# Designing a minibinder against NAD(+) diphosphatase

Target, NAD(+) diphosphatase: MIFIFRGDELLVRESGVDLPDGDTCAQVGVRFELMQQIWLTHDPQLRTTHVARDTVAPPGYAFRKLRALLSELGERAPLAGRAFQIAEWVRTHRYCGVCATPMQHARHELCLQCPACGLHAYPRVSPAMMVLIKRGEHILLARHARYATARYTALAGFVEVGESIEDAVHREVEEEVGLRVRDLRYFGSQSWPFPHSLMIAFTAEYAGGDLRVQEDEITEARWFGPGEPLPDIPMRESIAGRLVRANLPPGMASD

Starting minibinder: MSRSGSAYRYYENEMRGYLRDNAEDLRDFFGSFSDSLEADFEVVLEAFESGDEVWFDLLFRLMLF

Backbone model:
Amino acid sequence: MIFIFRGDELLVRESGVDLPDGDTCAQVGVRFELMQQIWLTHDPQLRTTHVARDTVAPPGYAFRKLRALLSELGERAPLAGRAFQIAEWVRTHRYCGVCATPMQHARHELCLQCPACGLHAYPRVSPAMMVLIKRGEHILLARHARYATARYTALAGFVEVGESIEDAVHREVEEEVGLRVRDLRYFGSQSWPFPHSLMIAFTAEYAGGDLRVQEDEITEARWFGPGEPLPDIPMRESIAGRLVRANLPPGMASD
Amino acid sequence: MSRSGSAYRYYENEMRGYLRDNAEDLRDFFGSFSDSLEADFEVVLEAFESGDEVWFDLLFRLMLF
Repeated sequence: MIFIFRGDELLVRESGVDLPDGDTCAQVGVRFELMQQIWLTHDPQLRTTHVARDTVAPPGYAFRKLRALLSELGERAPLAGRAFQIAEWVRTHRYCGVCATPMQHARHELCLQCPACGLHAYPRVSPAMMVLIKRGEHILLARHARYATARYTALAGFVEVGESIEDAVHREVEEEVGLRVRDLRYFGSQSWPFPHSLMIAFTAEYAGGDLRVQEDEITEARWFGPGEPLPDIPMRESIAGRLVRANLPPGMASD
Repeated sequence: MSRSGSAYRYYENEMRGYLRDNAEDLRDFFGSFSDSLEADFEVVLEAFESGDEVWFDLLFRLMLF
């Protein structure tokens, strides 16, 4: 099983989501021995690489968006995400960022080393936060004011340099909706390989402030309470959808 | 999201090239789930094409679907 990416598209069989084996390498101009191993300690046939944007899929295969494949891949989705992140890391770290010398693969770890200056580069994981704010039997959901539809979700944002994840939650909540929160509780996390995010989700309790009405531009937020109809929310398979559904007010229908 | 934050700007720049090159594929992707997701992606695309700075905030929220 090998992972061949053209941009963010994964090479799969046209019928289903079966991955190619090493026999397909020559048909896409890839040498199996030059593909990056996904695991250095086991399964040496599990490999990943990029191909040129003009690469034509072999007969019986197609390049499909990785994001569209994640639900179809089932138990293989985490492995495909890992394969993509490793392929992106190799593609973006071919030369040393300090001295421009071509990087070399380390023998015993997922690391690119500069043979001239000794810089080490490892695969990147960047945190992002998500928070569902609770106030009694109400939950706060938000939508972008410009959307034509009434699609609501939890608040989310990136962790900025120098912040804890809690700092990012408090900052994003104040910035987006003008509120304060307390009692942050971890809900779950999800790898988001586009290109290397880790989404970390929380619930939090309302602790003050007045919900700030955005004049017209970015965020519309409102409290949803018991017995209200469920708005359009993220899919059940996503961490956003799971977070909202696990915290619905009494009498809101789950889908 | 803080649109001036370095993490926001990093992902915005990564997605700028991607959206420019893959708008039709993304439209088909969102449309495969629902007409409403496709309609909201059209809002993203309109903002992107007009140079409206909020386009990535729009896209990021849509990607959470």

Every structure and binding outcome here is computed; none is measured.

## Design 1: Y11M/L64M

What happens when methionines replace a tyrosine in the binder's first helix and a leucine in its third?

Result: The modelled interface improves over the start, and this design becomes the reference, the running best on which new swaps are made. M11 gives up hydrogen bonds to target S126 and S197 but extends its packing to H196. M64 keeps target M130 and adds W192 and M199. Flexible nonpolar chains may fit these surfaces better, though neither swap is tested alone.

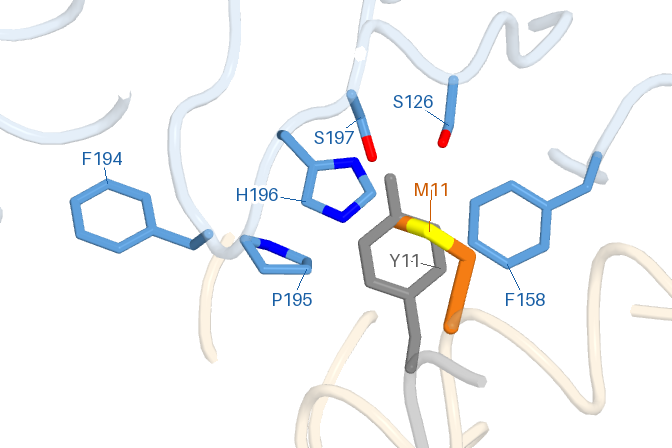
Y11M beside target S126, F158, P195 and H196, with the old side chain gray, the new one orange and target residues blue. Only one of the repeated predictions is pictured each time, with dashes for its possible hydrogen bonds; the text follows the consensus of the predictions, so the two can differ.

## Design 2: M11Q/F65M

How does the binder fare with polar glutamine at position 11 and methionine at its C-terminus?

Result: It ranks lower than the reference. Q11 restores hydrogen bonds to target S126 and S197 but stops packing against S126, while M65 loses the ring's packing against target R67 and M235. The added bonds apparently do not repay those losses.

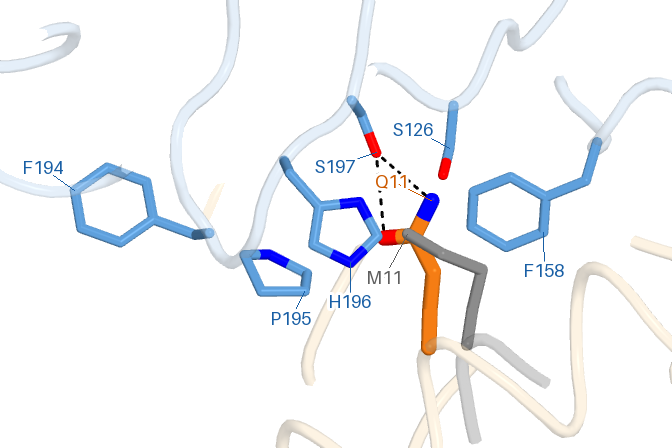
M11Q with target S126, F158, P195 and S197.

## Design 3: E14H/F60Y

What do a histidine in helix 1 and an extra hydroxyl in helix 3 do?

Result: The design is predicted to bind worse. H14 rests against target P195, which E14 only grazed. Y60 keeps target F158 and M199 and hydrogen-bonds to S197, while binder M11 loses target H196. The contacts do not clearly explain the decline, though burying a hydroxyl may be costly.

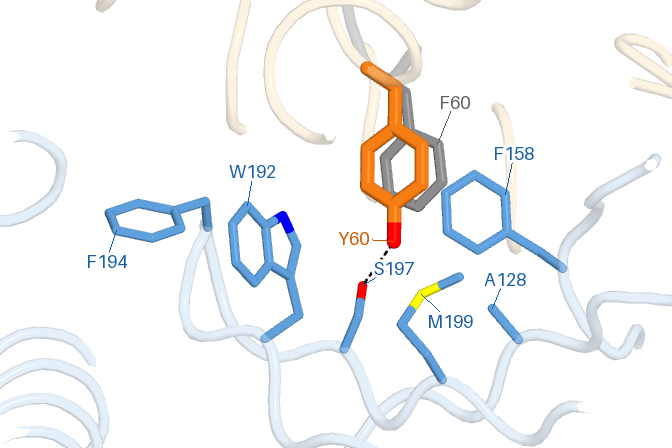
F60Y among target F158, W192, S197 and M199.

## Design 4: Y10E/R61F

What if helix 1 gains an acid and helix 3 trades arginine for an aromatic ring?

Result: This pair comes out ahead in the prediction and joins the reference. E10 forms a salt bridge with target R124, where tyrosine made a hydrogen bond, and binder E14 now pairs with R124 too. F61 sacrifices a salt bridge to target E176 but spreads its packing from H144 to R143, Y147, R151 and T153. Both charge matching and broader packing plausibly contribute.

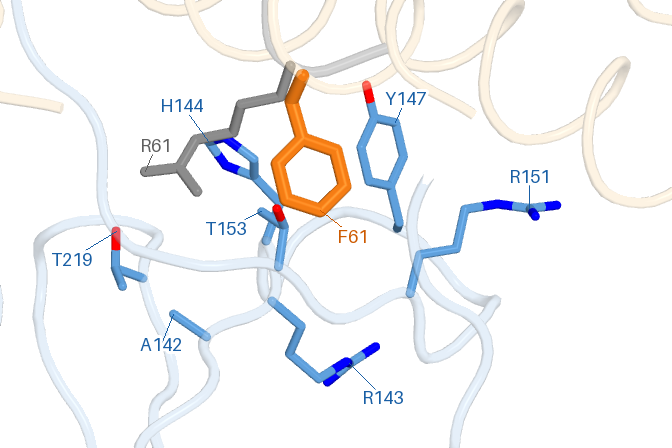
R61F with target R143, H144, Y147, R151 and T153.

## Design 5: L59S/M64F

How does helix 3 respond to serine at position 59 and phenylalanine at 64?

Result: The design ranks far lower, and its placement on the target is too uncertain to read contacts from. In the reference, L59 only brushes target Y147, while M64 lies against target M130 and W192. Serine might weaken the helix, or the rigid ring might fit poorly.

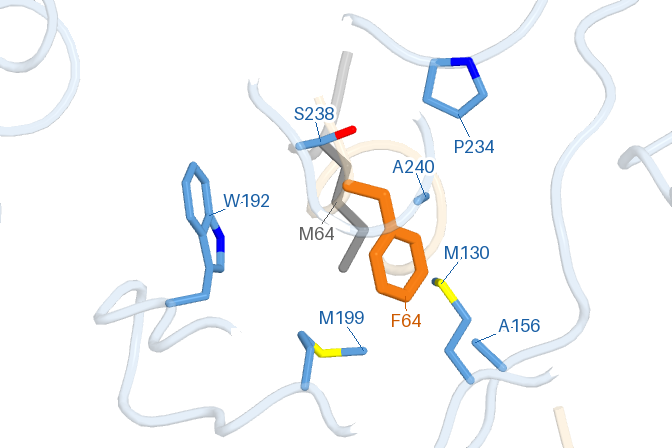
M64F with target M130, W192 and M199.

## Design 6: Y18D/F60M

What follows from replacing rings in helices 1 and 3 with aspartate and methionine?

Result: The modelled interface deteriorates. Y18 hydrogen-bonded to and packed against target D8; D18 puts a like charge beside it, although it gains a salt bridge to target R67. M60 retains target F158 but loses W192 and M199. Repulsion, reduced hydrophobic contact or both could be responsible.

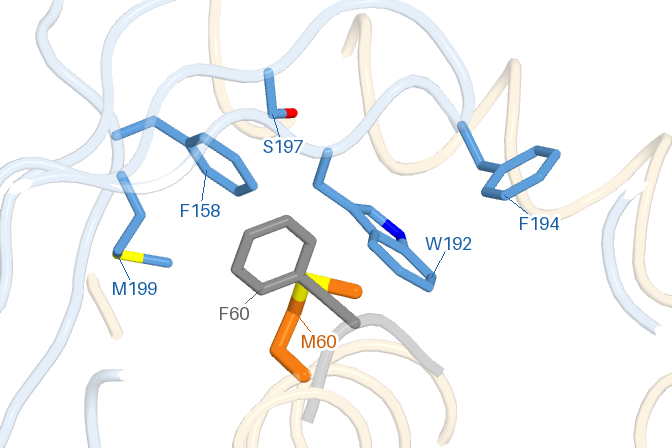
F60M beside target F158, W192 and M199.

## Design 7: E14R/D40E

What is the effect of reversing a charge in helix 1 and lengthening an acid in helix 2?

Result: This design underperforms badly in silico. R14 lies against target P195 but loses glutamate's salt bridge to R124 and hydrogen bond to H196. E40 preserves most of aspartate's contacts, including the bridge to target R151, but drops the bond to the A148 backbone. The charge reversal seems the likelier cause, though it is not isolated.

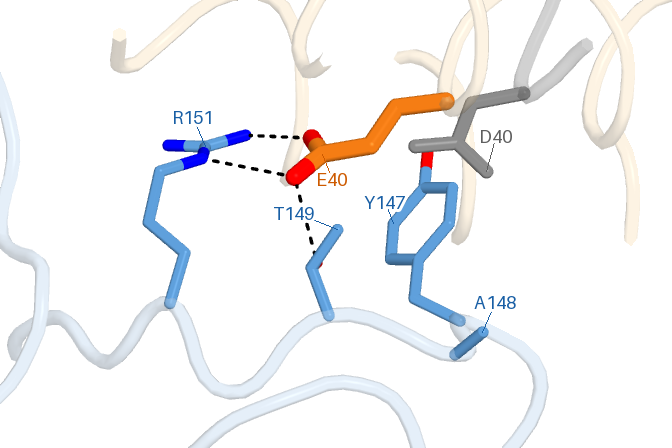
D40E with target Y147, A148, T149 and R151.

## Design 8: D25S/L37F

Suppose an acid in helix 1 becomes serine and a leucine in helix 2 becomes phenylalanine: what changes?

Result: The binder is predicted to bind better, and both swaps enter the reference. D25 sat near the like charge of target E9, whereas neutral S25 hydrogen-bonds to target K65. F37 contacts target R151, as leucine did. Relief of repulsion may help, as may a flat ring against arginine.

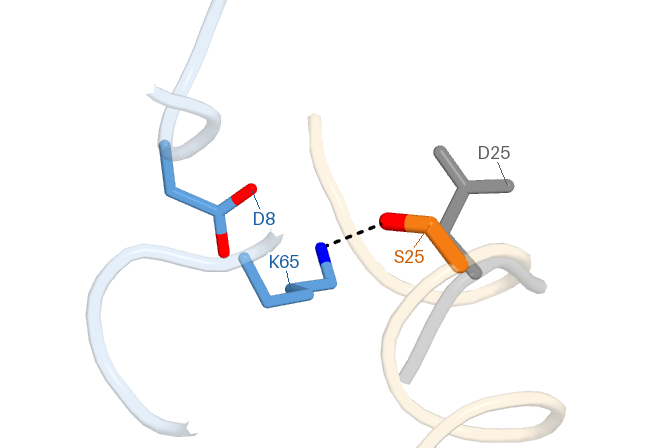
D25S near target D8 and K65.

## Design 9: G5S/M15Y

How do serine in the N-terminal loop and tyrosine in helix 1 affect the ranking?

Result: The design falls far behind in the prediction. Locally, both add contacts: S5 hydrogen-bonds to target E160, which glycine hardly reached, and Y15 keeps methionine's packing against target F194 and P195 while bonding to the F194 backbone. However, binder S2 and Y8 lose backbone hydrogen bonds to target E176 and E160, respectively, suggesting that the added bulk displaces neighbours.

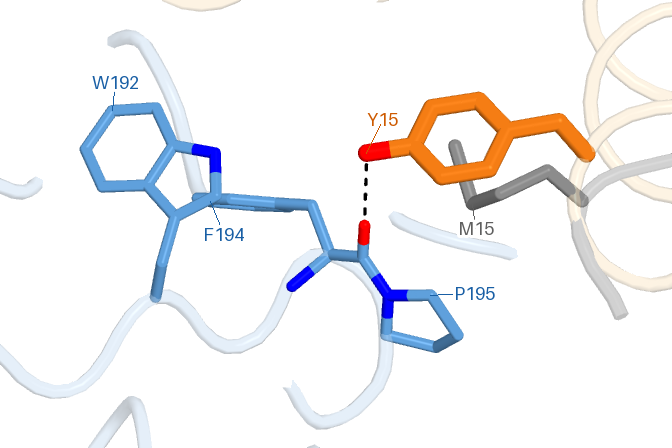
M15Y beside target W192, F194 and P195.

## Design 10: L62Y/M64F

What do two more aromatic rings near the end of helix 3 do?

Result: The modelled interface deteriorates sharply. Y62 reaches target R143, H144, Y147 and T153, far more than leucine did, but binder F61 already uses that surface in the reference. F64 keeps target W192 while losing A240 and the hydrogen bonds to M235 and S238. Crowding is a plausible explanation.

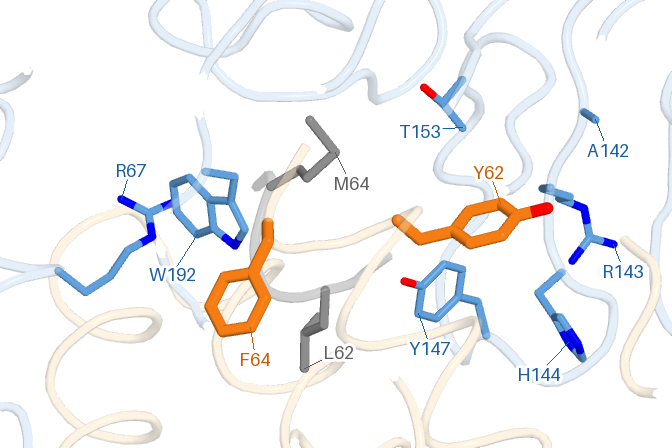
L62Y/M64F with target R143, H144, Y147, T153 and W192.

## Design 11: F56L/F61L

What happens when two phenylalanines in helix 3 become leucines?

Result: The leucine version ranks lower. L56 only skims target F158, where the ring packed. L61 retains just glancing contact with target Y147 and T153, losing R143, H144 and R151. Leucine is hydrophobic too, but probably lacks the reach needed at one or both sites.

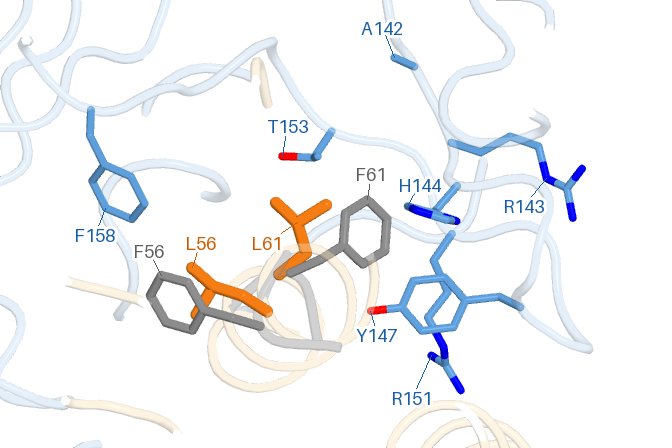
F56L/F61L with target H144, Y147, T153 and F158.

## Design 12: A7V/D52R

How does the binder fare with valine early in helix 1 and arginine in the loop before helix 3?

Result: It is predicted to bind far worse, with no reliable bound arrangement. In the reference, A7 sits against target E160 and bonds to it through its backbone, while D52 forms a salt bridge with target R146. Branched valine may crowd its site, and arginine may repel R146, but neither idea can be confirmed.

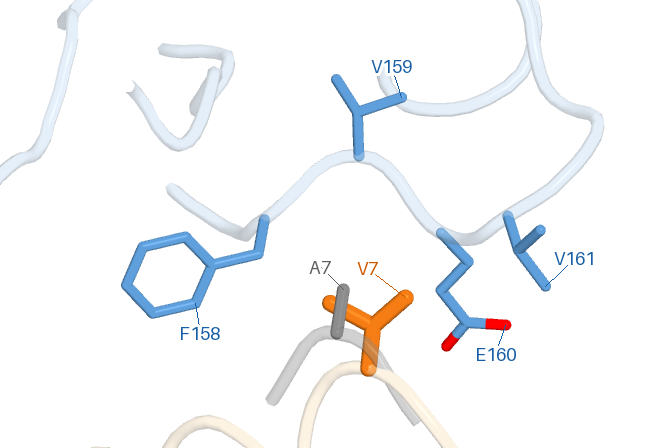
A7V near target F158, V159, E160 and V161.

## Design 13: S2R/F61Y

What comes of arginine near the N-terminus and a hydroxyl on the ring at position 61?

Result: The pair underperforms in silico. R2 gains a salt bridge to target E175, but approaches positive R171 and loses serine's backbone bond to E176. Y61 holds target H144 and T153 while losing R143, Y147 and R151. Repulsion or narrower packing could outweigh the new bridge.

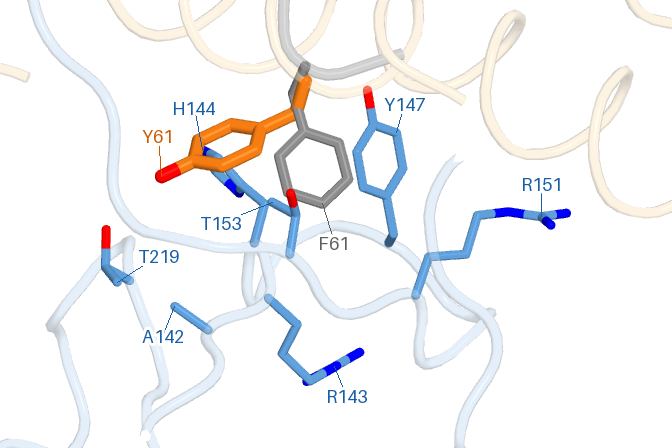
F61Y among target R143, H144, Y147, R151 and T153.

## Design 14: S2F/A47V

What if position 2 and helix 2 both receive larger nonpolar side chains?

Result: This design comes out behind in the prediction. F2 lies against target E160, R171 and E175 but forfeits serine's hydrogen bonds to E175 and E176. V47, like alanine, scarcely meets target R146, so a greasy ring in charged surroundings is the likelier problem.

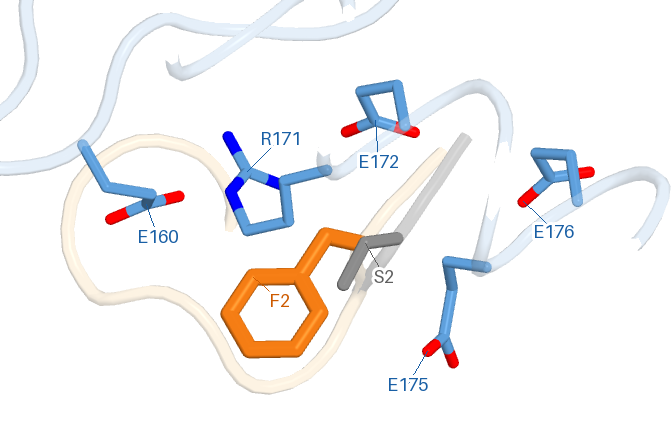
S2F with target E160, R171, E175 and E176.

## Design 15: G5S/M64A

How does serine at position 5 combine with alanine at 64?

Result: The ranking is essentially unchanged, and the reference stays. S5 again bonds to target E160. A64 keeps the backbone bond to target M235 but loses W192, S238 and A240. Methionine's packing may be dispensable, or the swaps may offset each other. The result also casts suspicion on M15Y in design 9.

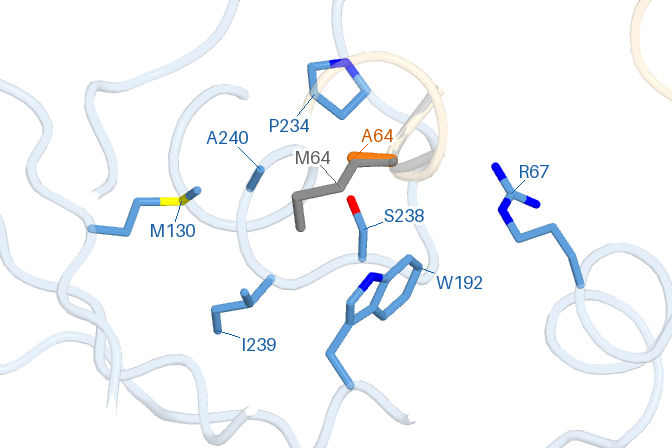
M64A near target W192, S238 and A240.

## Design 16: S2Q/V43F

What do glutamine at position 2 and phenylalanine in helix 2 bring?

Result: The design ranks far lower. Q2 hydrogen-bonds to target R171 in place of serine's bonds to E175 and E176. F43 meets target R146 and Y147, as valine did. Binder N22 and M64 also lose contacts, hinting at a wider shift, but the size of the drop remains unexplained.

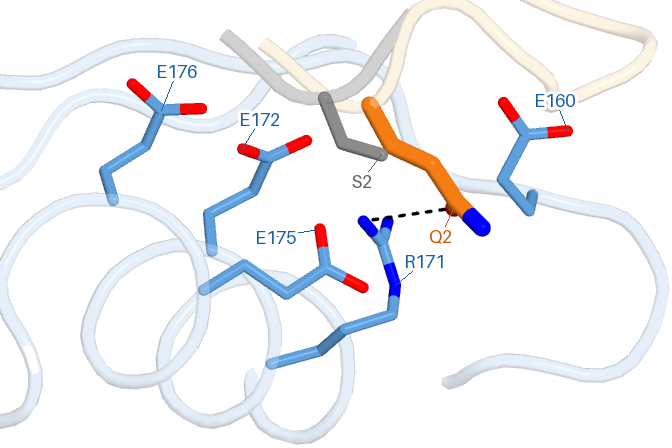
S2Q with target R171, E172, E175 and E176.

## The resulting binder: Y10E/Y11M/D25S/L37F/R61F/L64M

Design 8 is the overall best. It ranks far higher than the start, and its interface is predicted with confidence.

Final sequence: MSRSGSAYREMENEMRGYLRDNAESLRDFFGSFSDSFEADFEVVLEAFESGDEVWFDLLFFLMMF

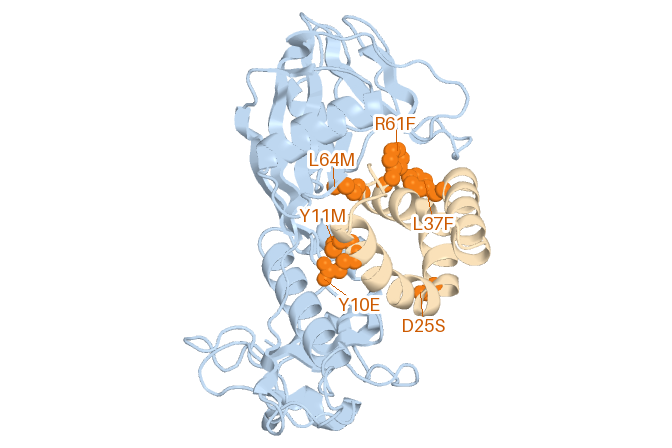
The whole final complex, with the target pale blue, the binder pale orange and side chains that differ from the start as orange spheres.

## What this target wants from a binder

Because the swaps come in pairs, preferences at single positions are inferences. The predictions favor a nonpolar centre: binder M11, M15, F56 and F60 cover the target surface formed by F158, W192, F194, P195 and M199. Phenylalanine at binder position 61 spans target H144, Y147, R151 and their neighbours more fully than arginine, leucine or tyrosine. Binder F37 and F65 also place rings against target R151.

Around these patches, the predictions favor matched polar groups: acids at binder positions 10 and 14 for target R124, at 40 for R151 and at 52 for R146. Neutral hydrogen-bonding residues, binder Y18 and S25, suit the area near target D8 and E9. A small serine at binder position 2 keeps bonds to target E172, E175 and E176.

The predictions argue against like charges facing each other, extra bulk at binder positions 2 and 15, and smaller or hydroxylated replacements for F60 and F61. Binder position 64 accommodates methionine, and alanine alongside G5S, but both designs with phenylalanine there rank far lower. New contacts are best judged together with the ones they displace.